Redesigning a nanobody against a Bacteroidota protein

The target is a carboxypeptidase regulatory-like domain-containing protein from Bacteroidota.

Target sequence: MTDLRSMWWLSMLLCCSWFGCSDDPPVDDDFHASEDYNRSIQVEVKHLYDMSTAADSLLTDVTILLFEDRDNFAFGGYPDAFRITDTTGKASFEFLSGSYYWIRATHPLLGELEDSVSTPANTLSFVFLTYF

Starting nanobody, numbered sequentially along the chain: EVQLQASGGGFVQPGGSLRLSCAASGATLSSGVVGWFRQAPGKEREFVSAIIITPVDLHYYADSVKGRFTISRDNSKNTVYLQMNSLRAEDTATYYCAWVGDGGSARDYDYWGQGTQVTVSS

Backbone model:
């Protein structure tokens, strides 16, 4: 578990290097998994705090959770990724492997927002969340 | 260099309790994820519990330990705890703690402590 994941910046380490050790054909899933890590999401969070003037502010300290599995998302299970929005109200996820994500945003005072986004390969996908 | 020290294991009878500690040096556990994993002889390492350290901490448990185990932290000691109650023979394993800072994946841990043995036997 701990041996190869810390070196992911070298692309997926070819743990499948044992191709030549098997009489069975290689499993295609391993071969394709490394190509799926080219997906990104940027989440921007705002608070519209004065409806009469449309005044808003970018929200820091919002926890953004990503889920690939809809049931896991629905039951509040362990996320596949998380980030906290920075001083510009943004959280960026890179090198994602999934093609679709459910999103839960949690602010300590303003509560939760939920959304979802498709994440095509070789694409940066944008999500804009607004608290009222 | 980040180092994690897991401790608090031991021998205990069924129904007993133990508290495991995961103390960190070289990094402050003020963000990221601390996870507990366990591995029994001949079995694969399995997830036990995790705390995602955010402005409001998020706690996660494997179904097999929900209601019996509680994860918590003490920032002043840079330590995460796993309180294990109502222990059963099947909880016998080497327990490992792991940490990863902020990043894209919540499932890949960069730093692992040495294990602490928990043995539950009559």
């Amino acid at each position: 578990m701990t041996d190869l994941r810390s070196m992911w910046w070298l692309s997926m380490l070819l743990c499948c290097s044992w191709f030549g050790c098997s009489d069975d054909p290689p499993v295609d899933d391993d071969f394709h998994a490394s190509e799926d890590y080219n997906r990104s999401i940027q989440v921007e969070v705002k608070h519209l705090y004065d409806m009469s003037t449309a005044a808003d502010s970018l929200l820091t300290d919002v926890t953004i959770l990503l889920f690939e599995d809809r049931d896991n998302f629905a039951f509040g299970g362990y996320p596949d990724a998380f980030r906290i929005t920075d001083t510009t109200g943004k959280a960026s996820f890179e090198f994602l492997s999934g093609s679709y994500y459910w999103i839960r945003a949690t602010h300590p005072l303003l509560g939760e927002l939920e959304d979802s986004v498709s994440t095509p390969a070789n694409t940066l996908s944008f999500v804009f969340l607004t608290y009222f | 260099e980040v180092q994690l020290q897991a401790s608090g294991g031991g021998f205990v009878q069924p129904g007993g309790s133990l508290r495991l500690s995961c103390a960190a040096s070289g990094a402050t556990l003020s963000s990221g994820v601390v996870g507990w994993f366990r591995q029994a002889p001949g079995k694969e390492r399995e997830f036990v519990s995790a705390i995602i350290i955010t402005p409001v901490d998020l706690h996660y448990y494997a179904d097999s330990v929900k209601g019996r185990f509680t994860i918590s932290r003490d920032n002043s000691k840079n330590t995460v705890y796993l309180q294990m109650n109502s222990l059963r023979a099947e909880d016998t394993a080497t327990y490992y703690c792991a940490w990863v800072g902020d990043g894209g994946s919540a499932r890949d841990y960069d730093y692992w402590g040495q294990g602490t043995q928990v043995t539950v036997s009559s």

All structures and outcomes here are computed predictions, and none has been measured in an experiment.

What does G103R do in the binder's CDR3 loop, where Gly103 only grazes target Phe82 and Arg83?

Prediction: Binding is essentially unchanged, so the starting design remains the incumbent, the best design so far. The arginine just brushes target Arg83, probably too lightly to matter.

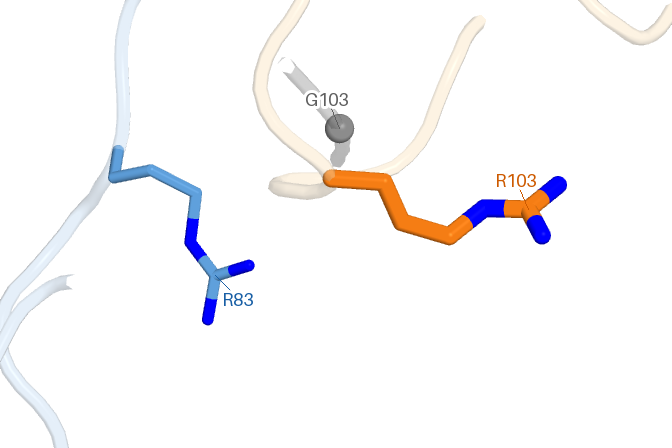
G103R beside target Arg83, with the old side chain in gray, the new one in orange and the target's residues in blue. Dashes in these pictures mark polar contacts in a single prediction; some don't hold up in repeat predictions, and the text doesn't count them.

What about V34M/T54A/G103R? Binder Val34 in CDR1 has no steady target contact, Thr54 in CDR2 rests on target Thr63 and Ile84, and binder Gly103 skims the surface.

Prediction: Predicted affinity increases, and this candidate becomes the incumbent. Binder Met34 makes no steady contact, Ala54 and Arg103 touch only lightly, and Gly104 gains a backbone hydrogen bond to target Arg83. G103R made no difference alone, but no single change can be credited.

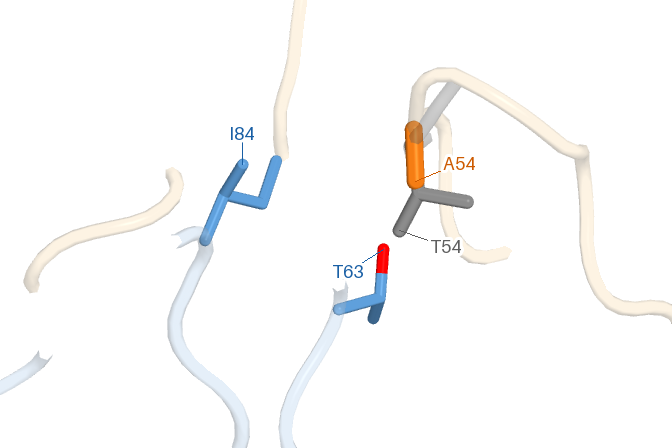
T54A with target Thr63 and Ile84.

Binder Val56 in CDR2 sits against target Pro108. How does V56Y fare?

Prediction: It scores below the incumbent. Tyrosine still meets Pro108, but binder Pro55 loses that contact and binder Asp102 leaves target Phe82. The larger ring may disturb how the loop sits.

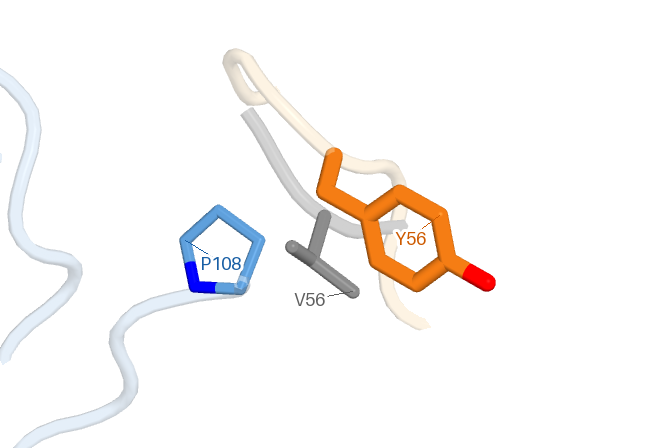
V56Y with target Pro108.

What happens with V33L, which lengthens a CDR1 side chain resting on target Phe82?

Prediction: Predicted binding is about the same, and the change is not kept. Leucine reaches target Tyr78 as well as Phe82, while binder Ala50, Ala106 and Arg107 each lose a contact. The gain and losses may cancel.

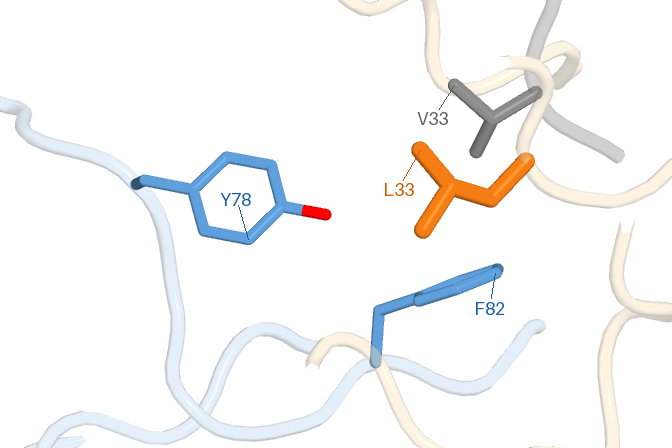
V33L with target Tyr78 and Phe82.

How does G32W/P55R/R103Q compare? Binder Pro55 in CDR2 lies against target Asp61, Ile84 and Pro108, while binder Gly32 in CDR1 and Arg103 graze target Phe82 and Arg83, respectively.

Prediction: This candidate is predicted to bind far worse. Binder Arg55 forms a salt bridge with target Asp61 but gives up Ile84, and the other two new side chains stay peripheral. Losing the rigid proline may outweigh the charge pair, though the changes cannot be separated.

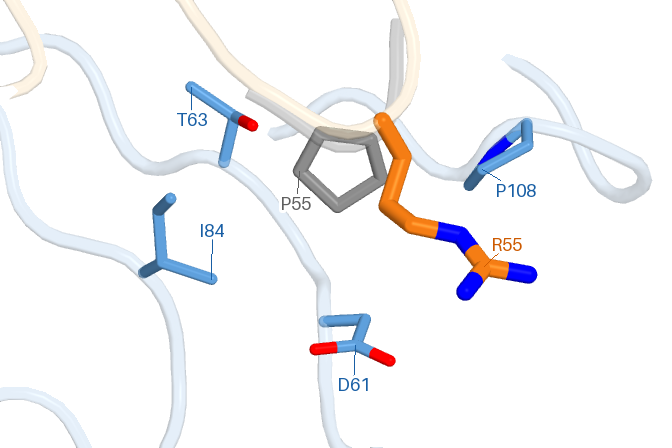
P55R with target Asp61, Thr63, Ile84 and Pro108.

Binder Ala50 in CDR2 touches target Tyr78, binder Tyr109 in CDR3 hydrogen-bonds to it, and binder Arg103 brushes target Arg83. What does A50M/R103Y/Y109W do?

Prediction: Predicted affinity decreases sharply. Methionine contacts target Tyr78 and Pro79, and the new tyrosine skims Arg83 and Ile84. Tryptophan lies against target Phe82 without the hydrogen bond to Tyr78. That loss and the added bulk may both contribute.

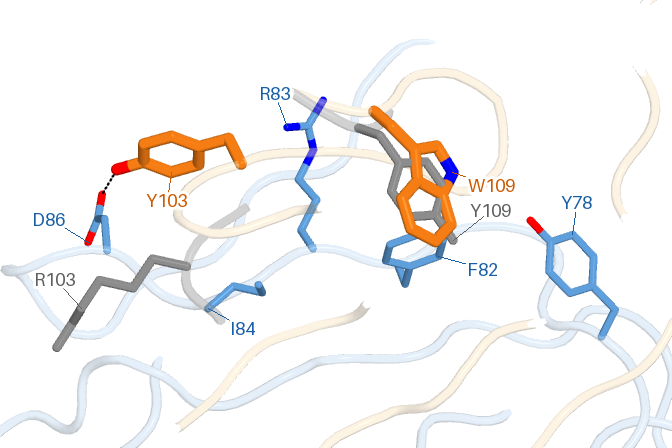
R103Y and Y109W with target Tyr78, Phe82, Arg83 and Ile84, the old binder overlaid on the new pose.

What if Y109E puts a carboxylate in place of the binder ring that hydrogen-bonds to target Tyr78?

Prediction: Predicted binding is reduced. Glutamate finds no steady partner, the pose shifts, and binder Gly104 and Ala106 lose their backbone hydrogen bonds to target Arg83 and Tyr78. The binder's tyrosine seems to help position CDR3.

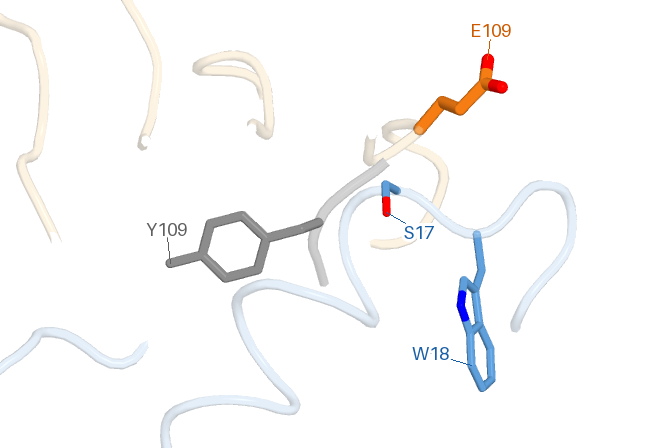
Y109E with target Ser17 and Trp18, the old binder overlaid on the new pose.

What does A50M do alone, at the binder alanine beside target Tyr78?

Prediction: The candidate scores below the incumbent. Methionine keeps the contact, but binder Ala106 loses both its packing and its hydrogen bond with Tyr78. A long side chain here probably crowds CDR3 away from that ring.

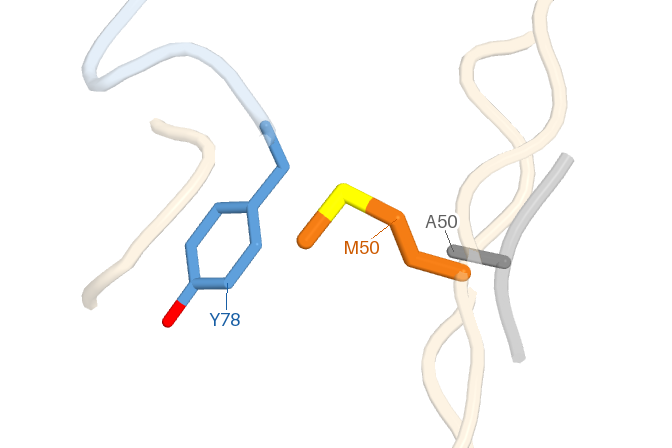
A50M with target Tyr78.

Binder Gly104 in CDR3 makes a backbone hydrogen bond to target Arg83. How does G104K fare?

Prediction: Predicted affinity decreases. Lysine lies against target Arg83 and Phe95, but the hydrogen bond is gone. Glycine may permit a backbone shape that the bond needs, and a positive charge beside arginine may add a cost.

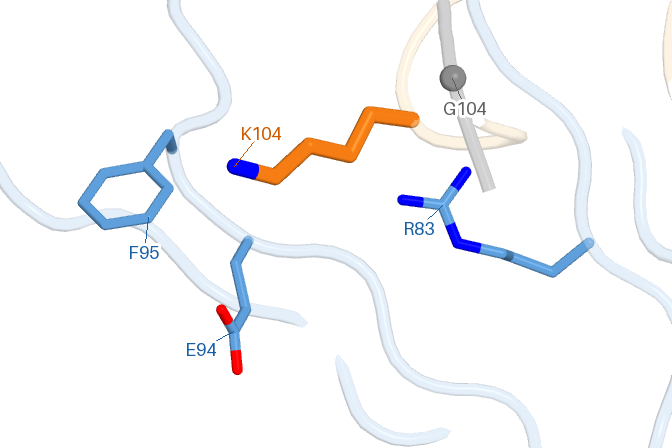
G104K with target Arg83, Glu94 and Phe95.

What about V56F, which swaps the binder valine on target Pro108 for a ring with no hydroxyl?

Prediction: It is predicted to bind worse. Phenylalanine still meets Pro108, and the contacts show no cause. Taken with V56Y, this suggests that aromatic bulk suits the position poorly.

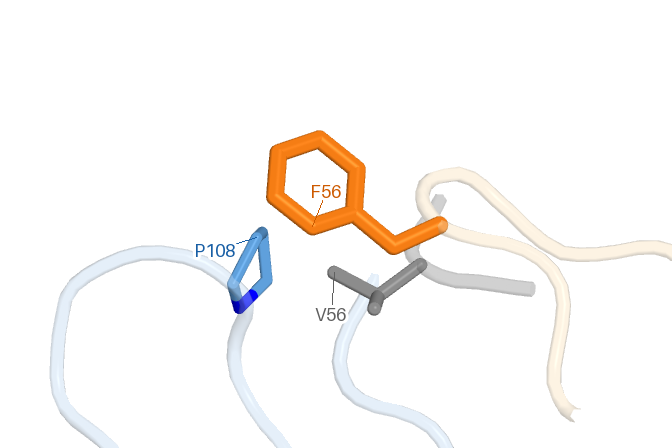
V56F with target Pro108.

Binder Ile52 in CDR2 lies across target Pro79 and Phe82. What follows from I52N?

Prediction: Predicted binding is greatly reduced, and the binder can no longer be placed reliably. Asparagine is similar in size but polar, so it probably fails to replace an important hydrophobic contact with those two rings.

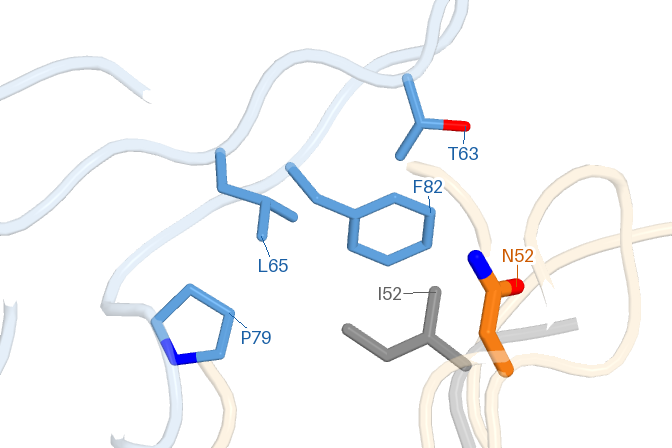
I52N overlaid on the earlier design's pose, with target Thr63, Leu65, Pro79 and Phe82.

How does G32S/L58W/R103Y compare? Binder Leu58 in CDR2 meets target Leu65, while binder Gly32 and Arg103 lightly touch target Phe82 and Arg83.

Prediction: It scores below the incumbent. Tryptophan keeps Leu65 and adds target Thr106, and the other two positions remain marginal. Binder Asp102, Ala106 and Arg107 each lose packing, so the combination may unsettle CDR3.

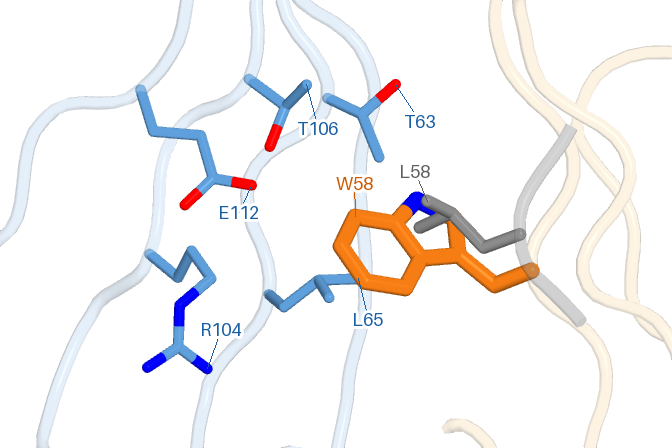
L58W with target Thr63, Leu65, Arg104, Thr106 and Glu112.

What does A54L/G104H/A106V do? Binder Ala54 grazes target Thr63 and Ile84, and binder Gly104 bonds to target Arg83. Ala106 in CDR3 nestles against target Tyr78, Pro79 and Ala81, with a backbone hydrogen bond to Tyr78.

Prediction: Predicted affinity decreases steeply. Leucine contacts target Thr63, Phe82 and Ile84, and histidine only brushes Ala81. Valine meets target Tyr78, Asp80 and Phe82, bonding backbone to backbone with Asp80. The two earlier hydrogen bonds disappear, perhaps because larger residues reshape the loop, though no change is isolated.

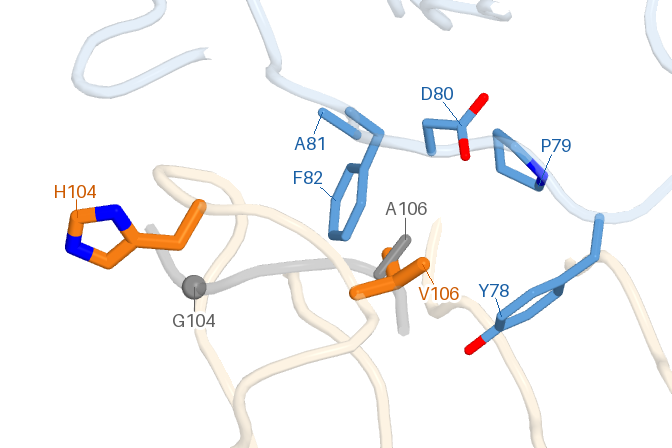
A106V and G104H with target Tyr78, Pro79, Asp80, Ala81 and Phe82.

What about A50S/I52L/P55G, all in CDR2? The alanine touches target Tyr78, the isoleucine Pro79 and Phe82, and the proline Asp61, Ile84 and Pro108.

Prediction: This candidate scores far below the incumbent, with a pose too uncertain to read contacts from. A reshaped hydrophobic side chain and a more flexible backbone are plausible causes.

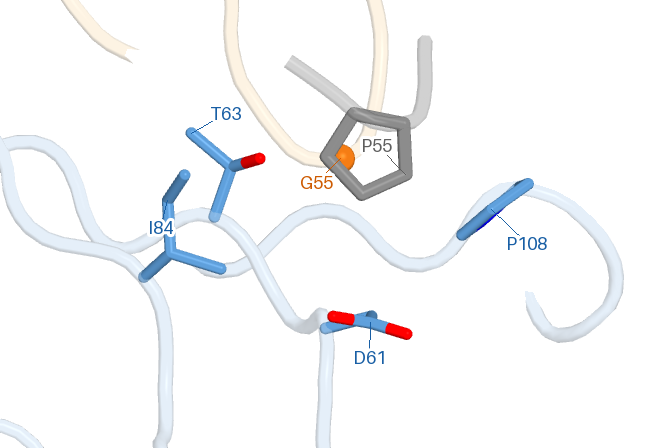
P55G with target Asp61, Thr63, Ile84 and Pro108.

Binder Val100 in CDR3 has no lasting contact with the target. What happens with V100G?

Prediction: Predicted binding is improved, making this the new incumbent. Glycine has no steady contact either, but binder Ala106 gains packing against target Phe82 as binder Arg107 loses it with target Asp80. The effect is probably indirect, through how CDR3 settles.

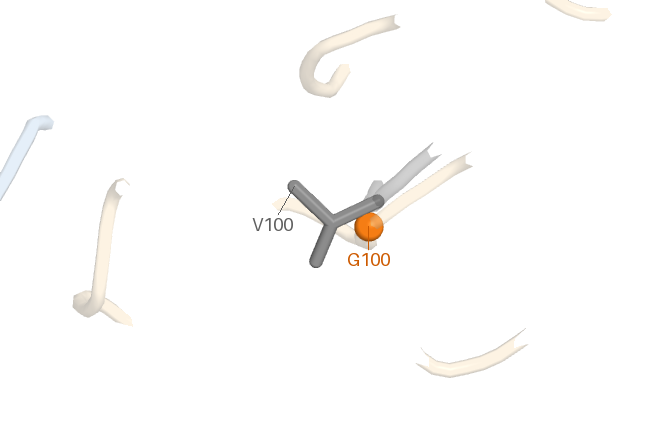
V100G, with no target residue near enough to draw.

What does V33N do, putting an amide where binder Val33 meets target Phe82?

Prediction: Predicted affinity is about level, and valine stays. Asparagine keeps the Phe82 contact and adds a hydrogen bond to target Tyr78, which may only repay the cost of taking the amide out of water.

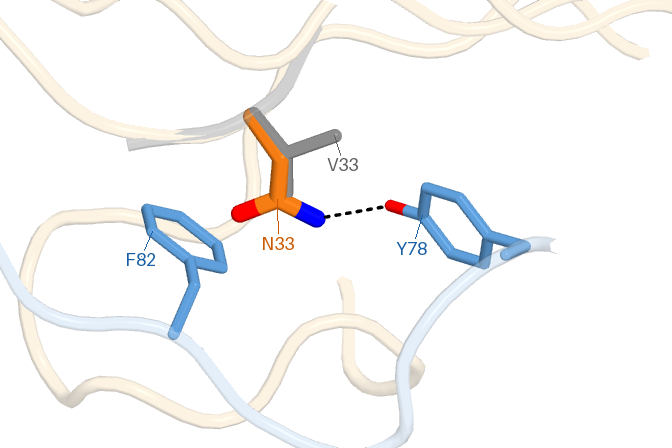
V33N with target Tyr78 and Phe82, the old binder overlaid on the new pose.

How does V56I fare, adding one carbon to the binder side chain on target Pro108?

Prediction: It scores about even with the incumbent and is not carried forward. Isoleucine holds the same contact, suggesting that this site accepts a branched aliphatic residue more readily than a ring.

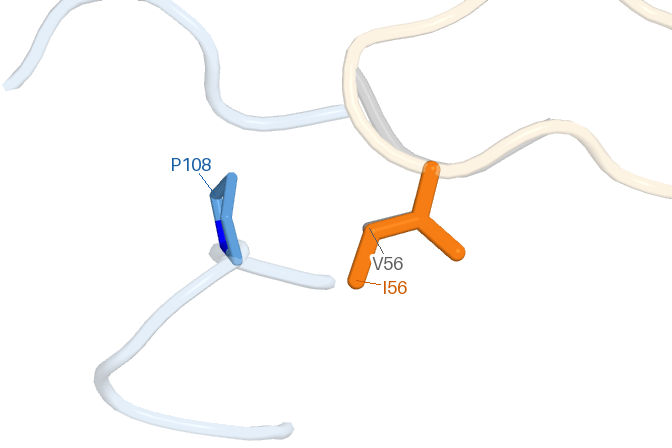
V56I with target Pro108.

Binder Gly101 in CDR3 makes no steady target contact. What does G101S do?

Prediction: The candidate is predicted to bind better and becomes the incumbent. Serine only grazes target Phe82, while binder Ala106 gains packing against target Asp80 and binder Ala50 leaves target Tyr78. A small adjustment of the loop is plausible, but the contacts do not settle the cause.

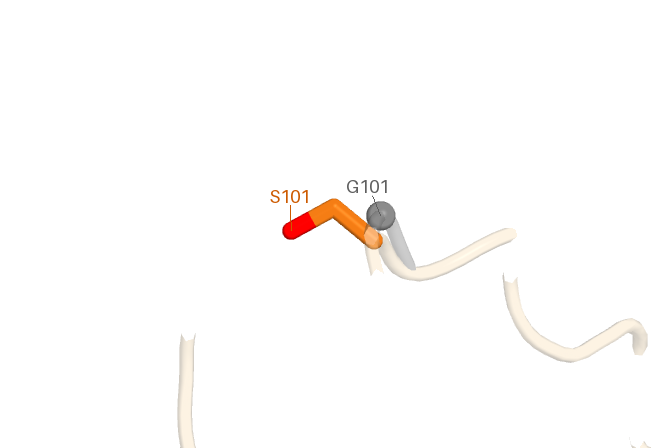
G101S, with no target residue near enough to draw.

The best design overall carries V34M/T54A/V100G/G101S/G103R. It is predicted to bind far better than the start, with a confidently modelled interface.

Final sequence: EVQLQASGGGFVQPGGSLRLSCAASGATLSSGVMGWFRQAPGKEREFVSAIIIAPVDLHYYADSVKGRFTISRDNSKNTVYLQMNSLRAEDTATYYCAWGSDRGSARDYDYWGQGTQVTVSS

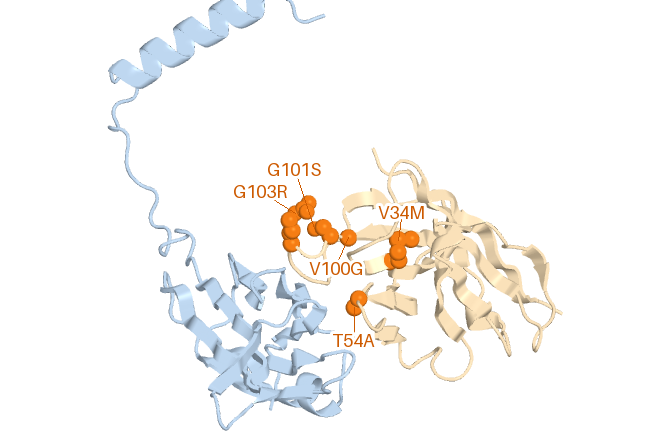
The final complex, with the target in pale blue, the binder in pale orange and side chains that differ from the start as orange spheres.

The predictions favor a binder that covers the target's stretch from Tyr78 to Arg83 with compact side chains and backbone hydrogen bonds. In CDR3, that means keeping Gly104 and Ala106 small. Binder residues 102 to 104 make backbone hydrogen bonds to target Arg83, while binder Ala106 lies along target residues 78 to 82 and bonds to Tyr78 and Asp80. Binder Tyr109 also hydrogen-bonds to target Tyr78, and framework Tyr60, never varied, covers target Gly77 to Pro79.

In CDR2, the predictions favor hydrophobic Ile52 against target Pro79 and Phe82, a small residue at 50, and valine or isoleucine at 56. Binder Pro55 and Leu58 look worth keeping, though they were changed only in combinations. Binder position 33 is more tolerant, accepting valine, leucine or asparagine.

The changes to avoid are asparagine at binder position 52, aromatic rings at 56, long side chains at 50 or 104, and loss of the tyrosine at 109. Extra contacts from larger residues often bring no predicted benefit, whereas glycine at 100 followed by serine at 101 improves predicted binding with almost no direct contact.